The target is the nucleoid-associated protein MARTH_orf159 from Metamycoplasma arthritidis.

Target sequence: MNINEMLKKAKRLQAEMEVEEKEIAKKEFVVKKQGIKVVMLGTRKIKTIEISPALIDPEDPELVQDLVMLAINEAIDIIDEEYDELGDKYSNTSI

Starting antibody Fv, numbered sequentially along each chain: VH: QVQLVQSGAEVKKPGSSVKVSCKASGGTINDYFVHWVRQAPGQGLEWIGRIIPILDRTNYNQKFKGRATITADKSTSTAYMELSSLRSEDTAVYYCARGTNDIPNYFAYWGQGTLVTVSS VL: QIQLTQSPSSLSASVGDRVTITCSASSSISALYWYQQKPGKAPKAWIYYASNLESGVPSRFSGSGSGTDYTLTISSLQPEDFATYYCQQGDRLPLTFGGGTKVEIK

Predicted starting complex, target first:
Amino acid sequence: MNINEMLKKAKRLQAEMEVEEKEIAKKEFVVKKQGIKVVMLGTRKIKTIEISPALIDPEDPELVQDLVMLAINEAIDIIDEEYDELGDKYSNTSI
Amino acid sequence: QVQLVQSGAEVKKPGSSVKVSCKASGGTINDYFVHWVRQAPGQGLEWIGRIIPILDRTNYNQKFKGRATITADKSTSTAYMELSSLRSEDTAVYYCARGTNDIPNYFAYWGQGTLVTVSS
Amino acid sequence: QIQLTQSPSSLSASVGDRVTITCSASSSISALYWYQQKPGKAPKAWIYYASNLESGVPSRFSGSGSGTDYTLTISSLQPEDFATYYCQQGDRLPLTFGGGTKVEIK
């Protein structure tokens, strides 16, 4: 394989990876935690948060806060893993 | 299918403490609300408190006046309830119960119960 | 604290009878659950959110209600339905149970 063929392959693989990255960015990622539902886009923007009414207690507001934080952070971790898996896919094929 | 397996029956003297364990098998407690409920002989059900292991957060029924301590060991998927300064009226069957992912304050799964007898 | 009042506290009925148990809350709630308990056994989850039957619960059981007034109905009582039934609210701490309704077969 000559250097020109290697460079053309690398450029094609990078373009393919960029297309897949854009597809991940459009995906919705749903996390449910104990009556909390978070929908996050692959851009890591939050689309929706749903909170079960049974979790809403004026005498314990920190419970809802903590559960929402956990759901958001889990959604971010899931999205991070999607991008990591994509990067691994193209690392194994780049040369 | 999760099963909640509790420690064995105990006989205690007034003024002492008891610690009851609740181990999940076939599942976990770590991502769920775990509740403790008691039932005195011939009586109804009374909520003691709960723990949310992933948050390390507890809530107690004020009726127990800080005598109850609920803990969890996530590595063994085991919850504990300790009741101190025992009185004869604390004689009861003590249950652990677990919620579901969608309905945390619903007792979807129950342990078999632990009889605690407090006698002089 | 939300009090739940069950009625009746006990009843005796024949196989095939229609049985209705009521649970009244001291203030409006949205999370009302039912449990069945047989003597010497742990309670079993039976109905959640007033009307949804737990897996394995016979279709002769039904639940209804909203706000403060809830019912559990057995359309045709069977011998295996001999038990005590408890309602429970999940809206506010402390979580509370009704006093129970003991169903006895004549």
């Amino acid at each position: 394989m000559n250097i020109n063929e290697m460079l053309k392959k690398a450029k094609r693989l990078q373009a393919e990876m960029e297309v897949e990255e854009k597809e991940i960015a459009k995906k919705e990622f749903v996390v449910k935690k104990q009556g909390i539902k978070v929908v996050m886009l692959g851009t890591r923007k939050i689309k929706t948060i749903e909170i079960s009414p049974a979790l809403i207690d004026p005498e314990d507001p920190e419970l809802v806060q903590d559960l929402v934080m956990l759901a958001i952070n889990e959604a971010i971790d899931i999205i991070d893993e999607e991008y990591d898996e994509l990067g691994d896919k193209y690392s194994n094929t780049s040369i | 299918q999760v099963q909640l397996v509790q420690s064995g029956a105990e006989v205690k003297k007034p003024g002492s403490s008891v610690k009851v364990s609740c181990k999940a098998s076939g599942g976990t407690i770590n991502d769920y609300f775990v509740h403790w409920v008691r039932q005195a002989p011939g009586q109804g059900l009374e909520w003691i408190g709960r723990i949310i292991p992933i948050l390390d957060r507890t809530n107690y029924n004020q009726k127990f006046k800080g005598r109850a301590t609920i803990t969890a060991d996530k590595s063994t998927s085991t919850a504990y309830m300790e009741l101190s300064s025992l009185r004869s009226e604390d004689t009861a069957v003590y249950y652990c119960a677990r919620g579901t992912n969608d309905i945390p304050n619903y007792f979807a799964y129950w342990g078999q119960g632990t009889l605690v007898t407090v006698s002089s | 604290q939300i009090q739940l009042t069950q009625s009746p506290s006990s009843l005796s009925a024949s196989v095939g009878d229609r049985v209705t148990i009521t649970c009244s809350a001291s203030s409006s709630i949205s999370a009302l659950y039912w449990y069945q308990q047989k003597p010497g056994k742990a309670p079993k989850a039976w109905i959640y959110y007033a009307s949804n039957l737990e897996s394995g619960v016979p279709s002769r059981f039904s639940g209804s209600g909203s706000g403060t007034d809830y019912t559990l109905t057995i359309s045709s009582l069977q011998p295996e339905d001999f038990a005590t039934y408890y309602c429970q609210q999940g809206d506010r701490l402390p979580l509370t149970f009704g006093g129970g309704t003991k169903v006895e077969i004549k």

Nothing here is measured in a lab; every structure and outcome is a computed prediction.

The first mutant changes heavy-chain Tyr32 to Leu and Leu55 to Ala. The tyrosine grazes target Gln34, while the original leucine rests against target Asp66, Leu67 and Leu70. Swap in this pair and the antibody ends up a weaker predicted binder. No reliable pose emerges, but alanine is probably too short to cover that largely hydrophobic helix surface. The starting antibody remains the working design.

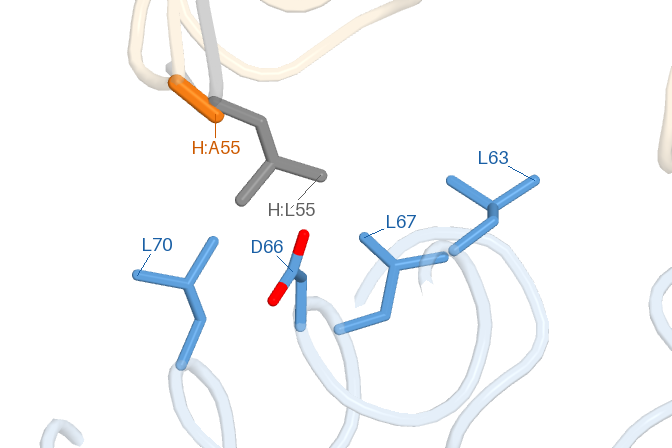
Heavy-chain Leu55 to Ala, old side chain gray and new orange, with target Leu63, Asp66, Leu67 and Leu70 in blue. Only one of the repeated predictions is pictured each time, with dashes for its possible hydrogen bonds; the text counts only contacts that most of the models share.

Next come heavy-chain Arg57 to Asn and Pro104 to Gln. The arginine forms salt bridges with target Asp60, Glu62 and Asp66, and the proline touches target Gln34. Given these replacements, the mutant is expected to fall short of the working design and is dropped. Its placement is uncertain, though removing a positive charge from an acidic patch is a plausible cost.

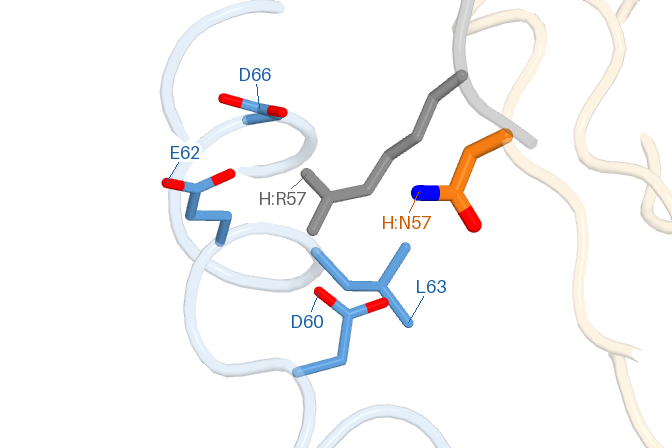
Heavy-chain Arg57 to Asn, with target Asp60, Glu62, Leu63 and Asp66.

Heavy-chain Tyr32 to Thr is paired with light-chain Tyr49 to Thr. The former tyrosine skims target Gln34, the latter target Ser52 and Ala54. Predicted binding verdict: worsened, so neither is kept. The complex cannot be modelled with confidence, and such faint original contacts do not explain the loss.

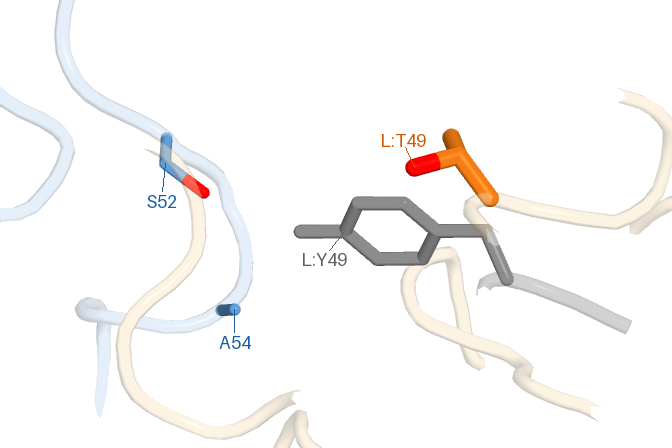
Light-chain Tyr49 to Thr, beside target Ser52 and Ala54.

Heavy-chain Pro104 to Val comes with light-chain Leu93 to Arg. The proline lies against target Gln34, and the leucine just reaches target Asp57 and Asp60. The computed call on binding is favorable, and this becomes the working design. The valine settles against target Ala54 and Leu55, and the arginine forms a salt bridge with target Asp57. Heavy-chain Asp102 also pairs with target Lys32, while heavy-chain Arg50 loses target Asp60. Hydrophobic contact and charge matching may both contribute.

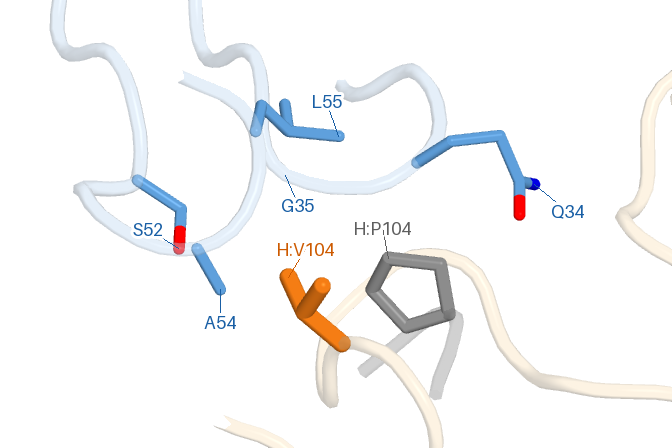
Heavy-chain Pro104 to Val, with target Gln34, Ala54 and Leu55.

The next mutant carries heavy-chain Phe33 to Tyr and Arg57 to Gln. The phenylalanine contacts target Gln34 and Leu63; the arginine pairs with target Asp60, Glu62 and Asp66. With both swapped in, predicted binding ends up weaker, and the working design stands. Tyrosine keeps the ring's contacts and adds target Leu67, but glutamine merely leans on target Asp66. The lost salt bridges are the likelier cause.

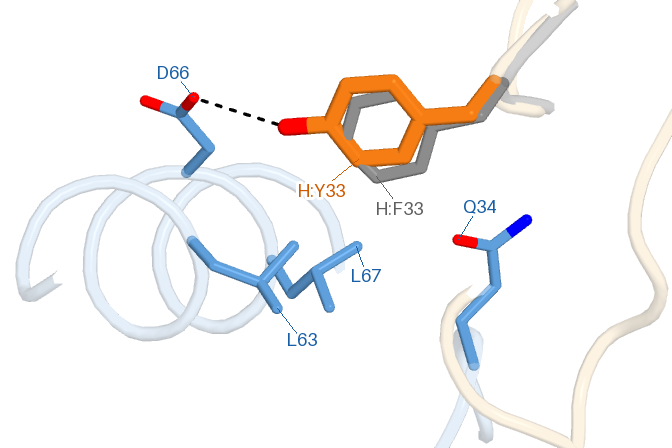
Heavy-chain Phe33 to Tyr, with target Gln34, Leu63, Asp66 and Leu67.

Heavy-chain Asn59 to His and Phe107 to Leu follow. The asparagine hydrogen-bonds to target Asp60, and the phenylalanine has no consistent target contact. This mutant is expected to surpass the working design, and takes its place. Histidine keeps the hydrogen bond, and leucine likewise finds no lasting partner. Heavy-chain Arg57 gains packing against target Asp60 but loses its bridge to target Glu62. These contacts do not clearly explain the gain.

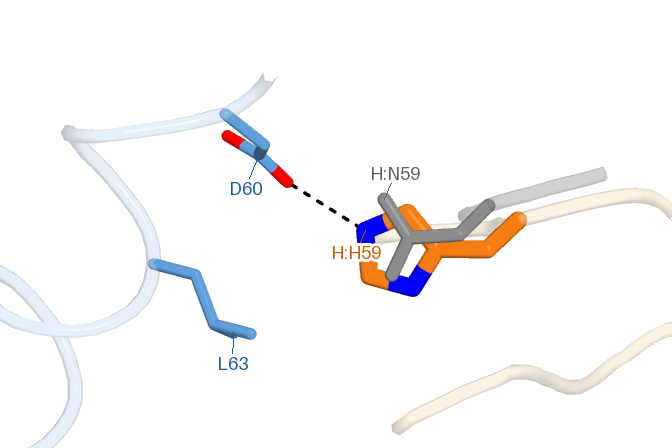
Heavy-chain Asn59 to His, near target Asp60 and Leu63.

Heavy-chain Phe33 to Leu is combined with light-chain Arg93 to Lys. The ring sits on target Gln34 and Leu63, and the arginine pairs with target Asp57. Modelled binding verdict: worsened, and both are discarded. Lysine shifts the salt bridge to target Asp60, which heavy-chain Arg57 gives up, and the new leucine reaches only target Gln34. Heavy-chain Leu55 also loses target Leu67, so thinner coverage of the helix may be responsible.

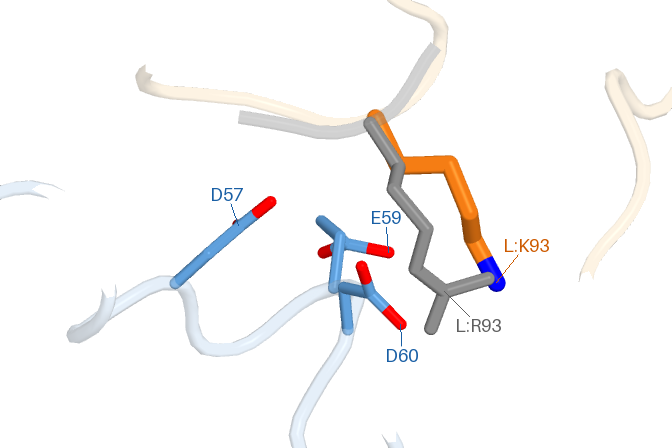
Light-chain Arg93 to Lys, with target Asp57, Glu59 and Asp60.

Next are heavy-chain Gly99 to Pro and light-chain Asp91 to Trp. The glycine makes no persistent contact, and the aspartate brushes target Ala54. Evaluated for binding, the pair draws a favorable prediction and joins the working design. Tryptophan lies across target Pro53 and Ala54, the new proline grazes target Gln34, and heavy-chain Tyr32 now rests against that glutamine. The indole probably buries nonpolar surface, while proline may stiffen its loop.

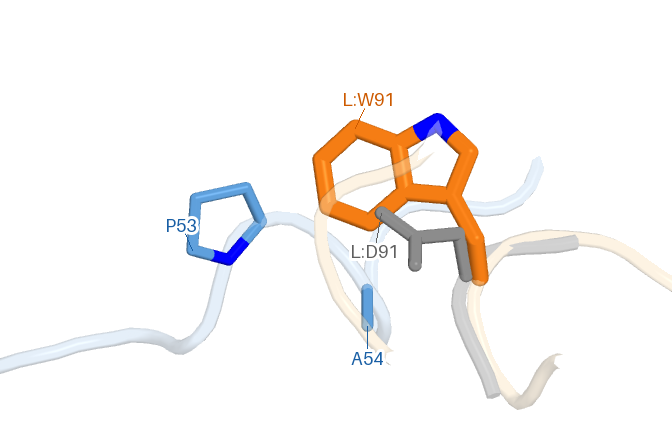
Light-chain Asp91 to Trp, beside target Pro53 and Ala54.

Heavy-chain Ile52 to Leu accompanies heavy-chain Asn101 to Met. The isoleucine lightly touches target Gln34 and Leu67; the asparagine contacts target Lys32 and bonds backbone to backbone with target Gln34 and Gly35. Swap these in and the antibody ends up a stronger predicted binder, so both carry forward. Leucine fits against target Leu67, and methionine runs along target Lys32 and Lys33 while still hydrogen-bonding through its backbone. Closer packing at either site could explain the gain, since lysine stems offer hydrocarbon surface.

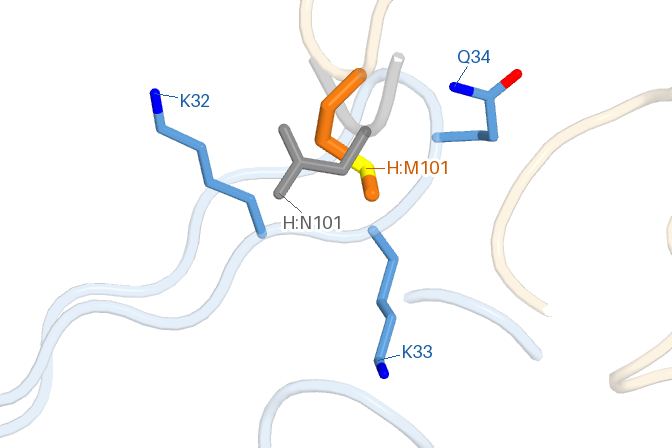
Heavy-chain Asn101 to Met, with target Lys32, Lys33 and Gln34.

Heavy-chain Phe33 to Thr is tried with light-chain Gly90 to Ile. The phenylalanine covers target Gln34 and Leu63, and the glycine scarcely meets target Ala54. Given both, the mutant is expected to fall far short of the working design and is set aside. Isoleucine presses on target Ala54, and threonine hydrogen-bonds to target Gln34 but misses target Leu63. Heavy-chain Leu52 and Leu55 both lose target Leu67, suggesting that the hydrophobic cluster loosens without the ring.

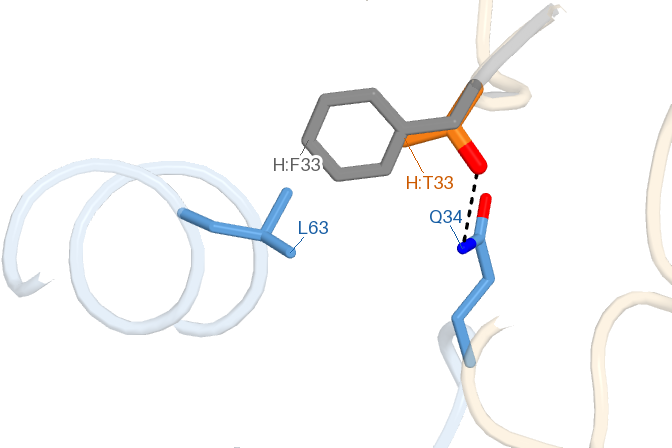
Heavy-chain Phe33 to Thr, with target Gln34 and Leu63.

Another mutant takes heavy-chain Tyr32 to Ser and Arg57 to Thr. The tyrosine rests on target Gln34, and the arginine bridges target Asp60 and Asp66. Predicted binding verdict: greatly worsened, leaving the working design unchanged. Serine only skims target Gln34, and threonine hardly reaches target Asp60. These short side chains apparently replace neither the packing nor the charge pairing.

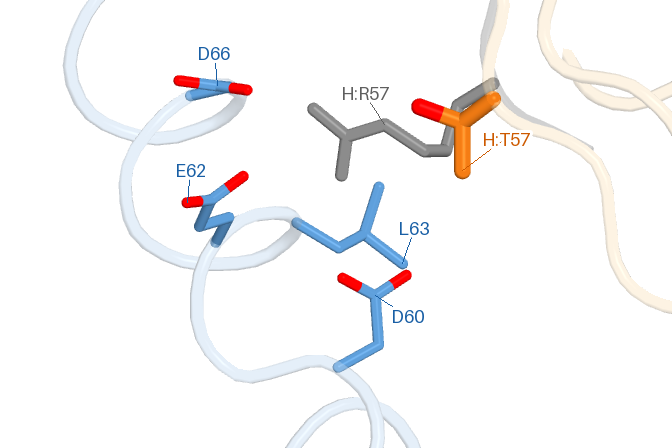
Heavy-chain Arg57 to Thr, with target Asp60, Glu62, Leu63 and Asp66.

Heavy-chain Pro99 to Ser goes with light-chain Arg92 to Tyr. The proline grazes target Gln34, and the arginine hydrogen-bonds to the backbone of target Ile56. The computed call on binding is unfavorable, and neither stays. Serine gains a hydrogen bond to target Gln34, but tyrosine holds no stable contact and light-chain Trp91 loses target Ala54. A poorer light-chain anchor or a more flexible heavy-chain loop could account for this.

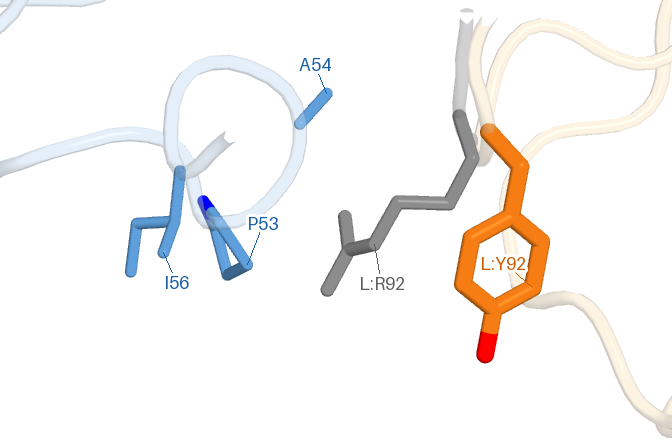
Light-chain Arg92 to Tyr, near target Pro53, Ala54 and Ile56.

Heavy-chain Arg57 to Gln returns, now with heavy-chain Met101 to Leu. The arginine pairs with target Asp60 and Asp66, and the methionine lines target Lys32 and Lys33. With these swapped in, modelled binding ends up weaker, and the mutant is dropped. Glutamine offers just a hydrogen bond to target Asp66, and leucine keeps target Lys32 but not Lys33. The missing charge again seems important, though reduced packing may add to the loss.

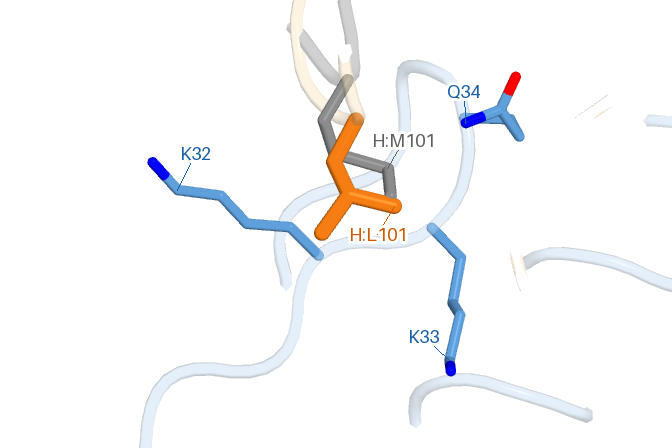
Heavy-chain Met101 to Leu, with target Lys32, Lys33 and Gln34.

Heavy-chain Phe33 to Val is joined by heavy-chain Val104 to Pro. The ring contacts target Gln34 and Leu63, and the existing valine contacts target Leu55. Given this pair, binding is expected to fall far below that of the working design, which is retained. No trustworthy pose results; disturbing both hydrophobic patches at once is a possible reason.

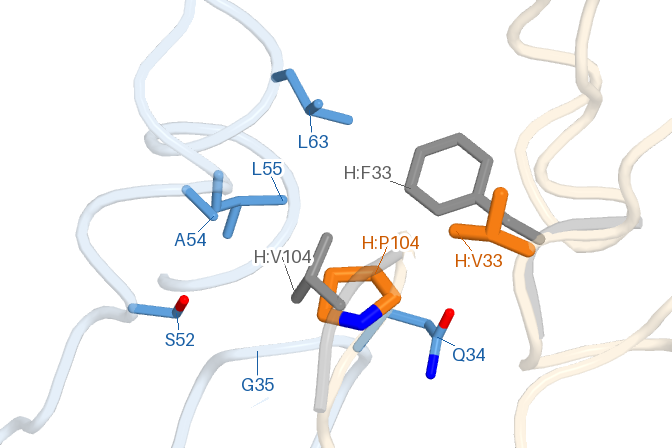
Heavy-chain Val104 to Pro and Phe33 to Val, with target Gln34, Ala54, Leu55 and Leu63.

Heavy-chain Asp31 to Gln comes with light-chain Trp91 to Arg. The aspartate brushes target Lys33 and Gln34, and the tryptophan covers target Pro53 and Ala54. Predicted binding verdict: about steady, so the working design stays. The new glutamine hydrogen-bonds to target Lys33, and arginine to the backbone of target Pro53. These bonds may offset the lost ring packing and the lost links from light-chain Arg92 and Arg93 to target Ile56 and Glu59.

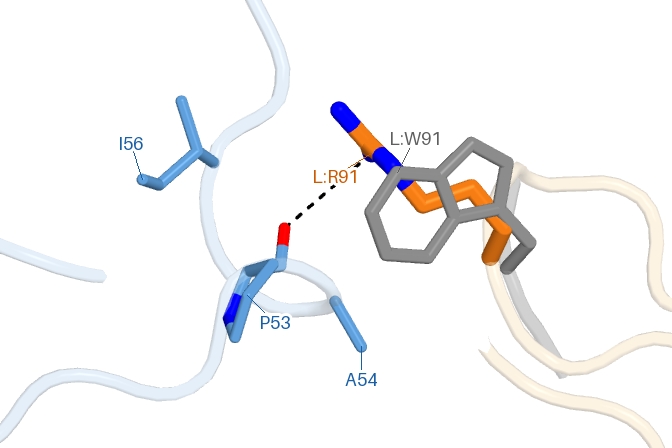
Light-chain Trp91 to Arg, near target Pro53, Ala54 and Ile56.

The best design overall: VH: QVQLVQSGAEVKKPGSSVKVSCKASGGTINDYFVHWVRQAPGQGLEWIGRILPILDRTHYNQKFKGRATITADKSTSTAYMELSSLRSEDTAVYYCARPTMDIVNYLAYWGQGTLVTVSS VL: QIQLTQSPSSLSASVGDRVTITCSASSSISALYWYQQKPGKAPKAWIYYASNLESGVPSRFSGSGSGTDYTLTISSLQPEDFATYYCQQGWRRPLTFGGGTKVEIK

It carries heavy-chain Ile52 to Leu, Asn59 to His, Gly99 to Pro, Asn101 to Met, Pro104 to Val and Phe107 to Leu, plus light-chain Asp91 to Trp and Leu93 to Arg. It is predicted to bind far better than the start, through a confidently modelled interface.

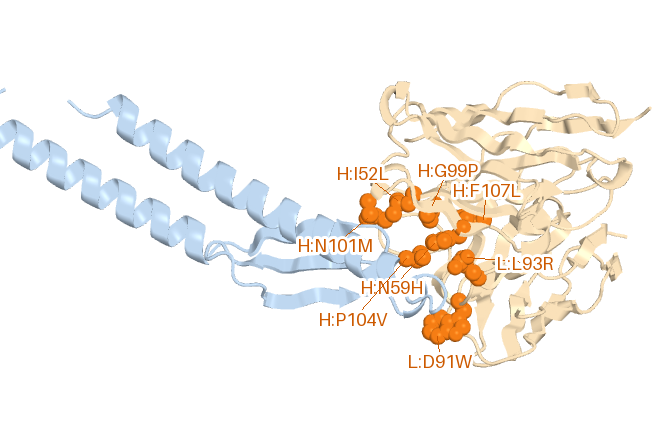
The whole final complex, target pale blue and binder pale orange, with side chains that differ from the start as orange spheres.

Because replacements come in pairs, each position's role is an inference. The predictions favor hydrophobic cover for target Leu63, Leu67 and Leu70, supplied by heavy-chain Phe33, Leu52, Ile54 and Leu55. They also favor positive charge at the acidic stretch: heavy-chain Arg57 for target Asp60 and Asp66, and light-chain Arg93 for target Asp57 and Glu59. Heavy-chain His59 and light-chain Arg92 add hydrogen bonds nearby.

Along target Lys32 to Gly35, they favor backbone hydrogen bonding and a long, flexible nonpolar side chain such as heavy-chain Met101. Target Pro53 to Leu55 suits heavy-chain Val104 and light-chain Trp91, although arginine at the latter position does about as well alongside heavy-chain Gln31.

The predictions argue against removing the charge of heavy-chain Arg57, replacing heavy-chain Phe33 or shrinking heavy-chain Tyr32, since every mutant that does so fares worse. In these models, a new hydrogen bond does not make up for losing the central ring or that arginine's salt bridges.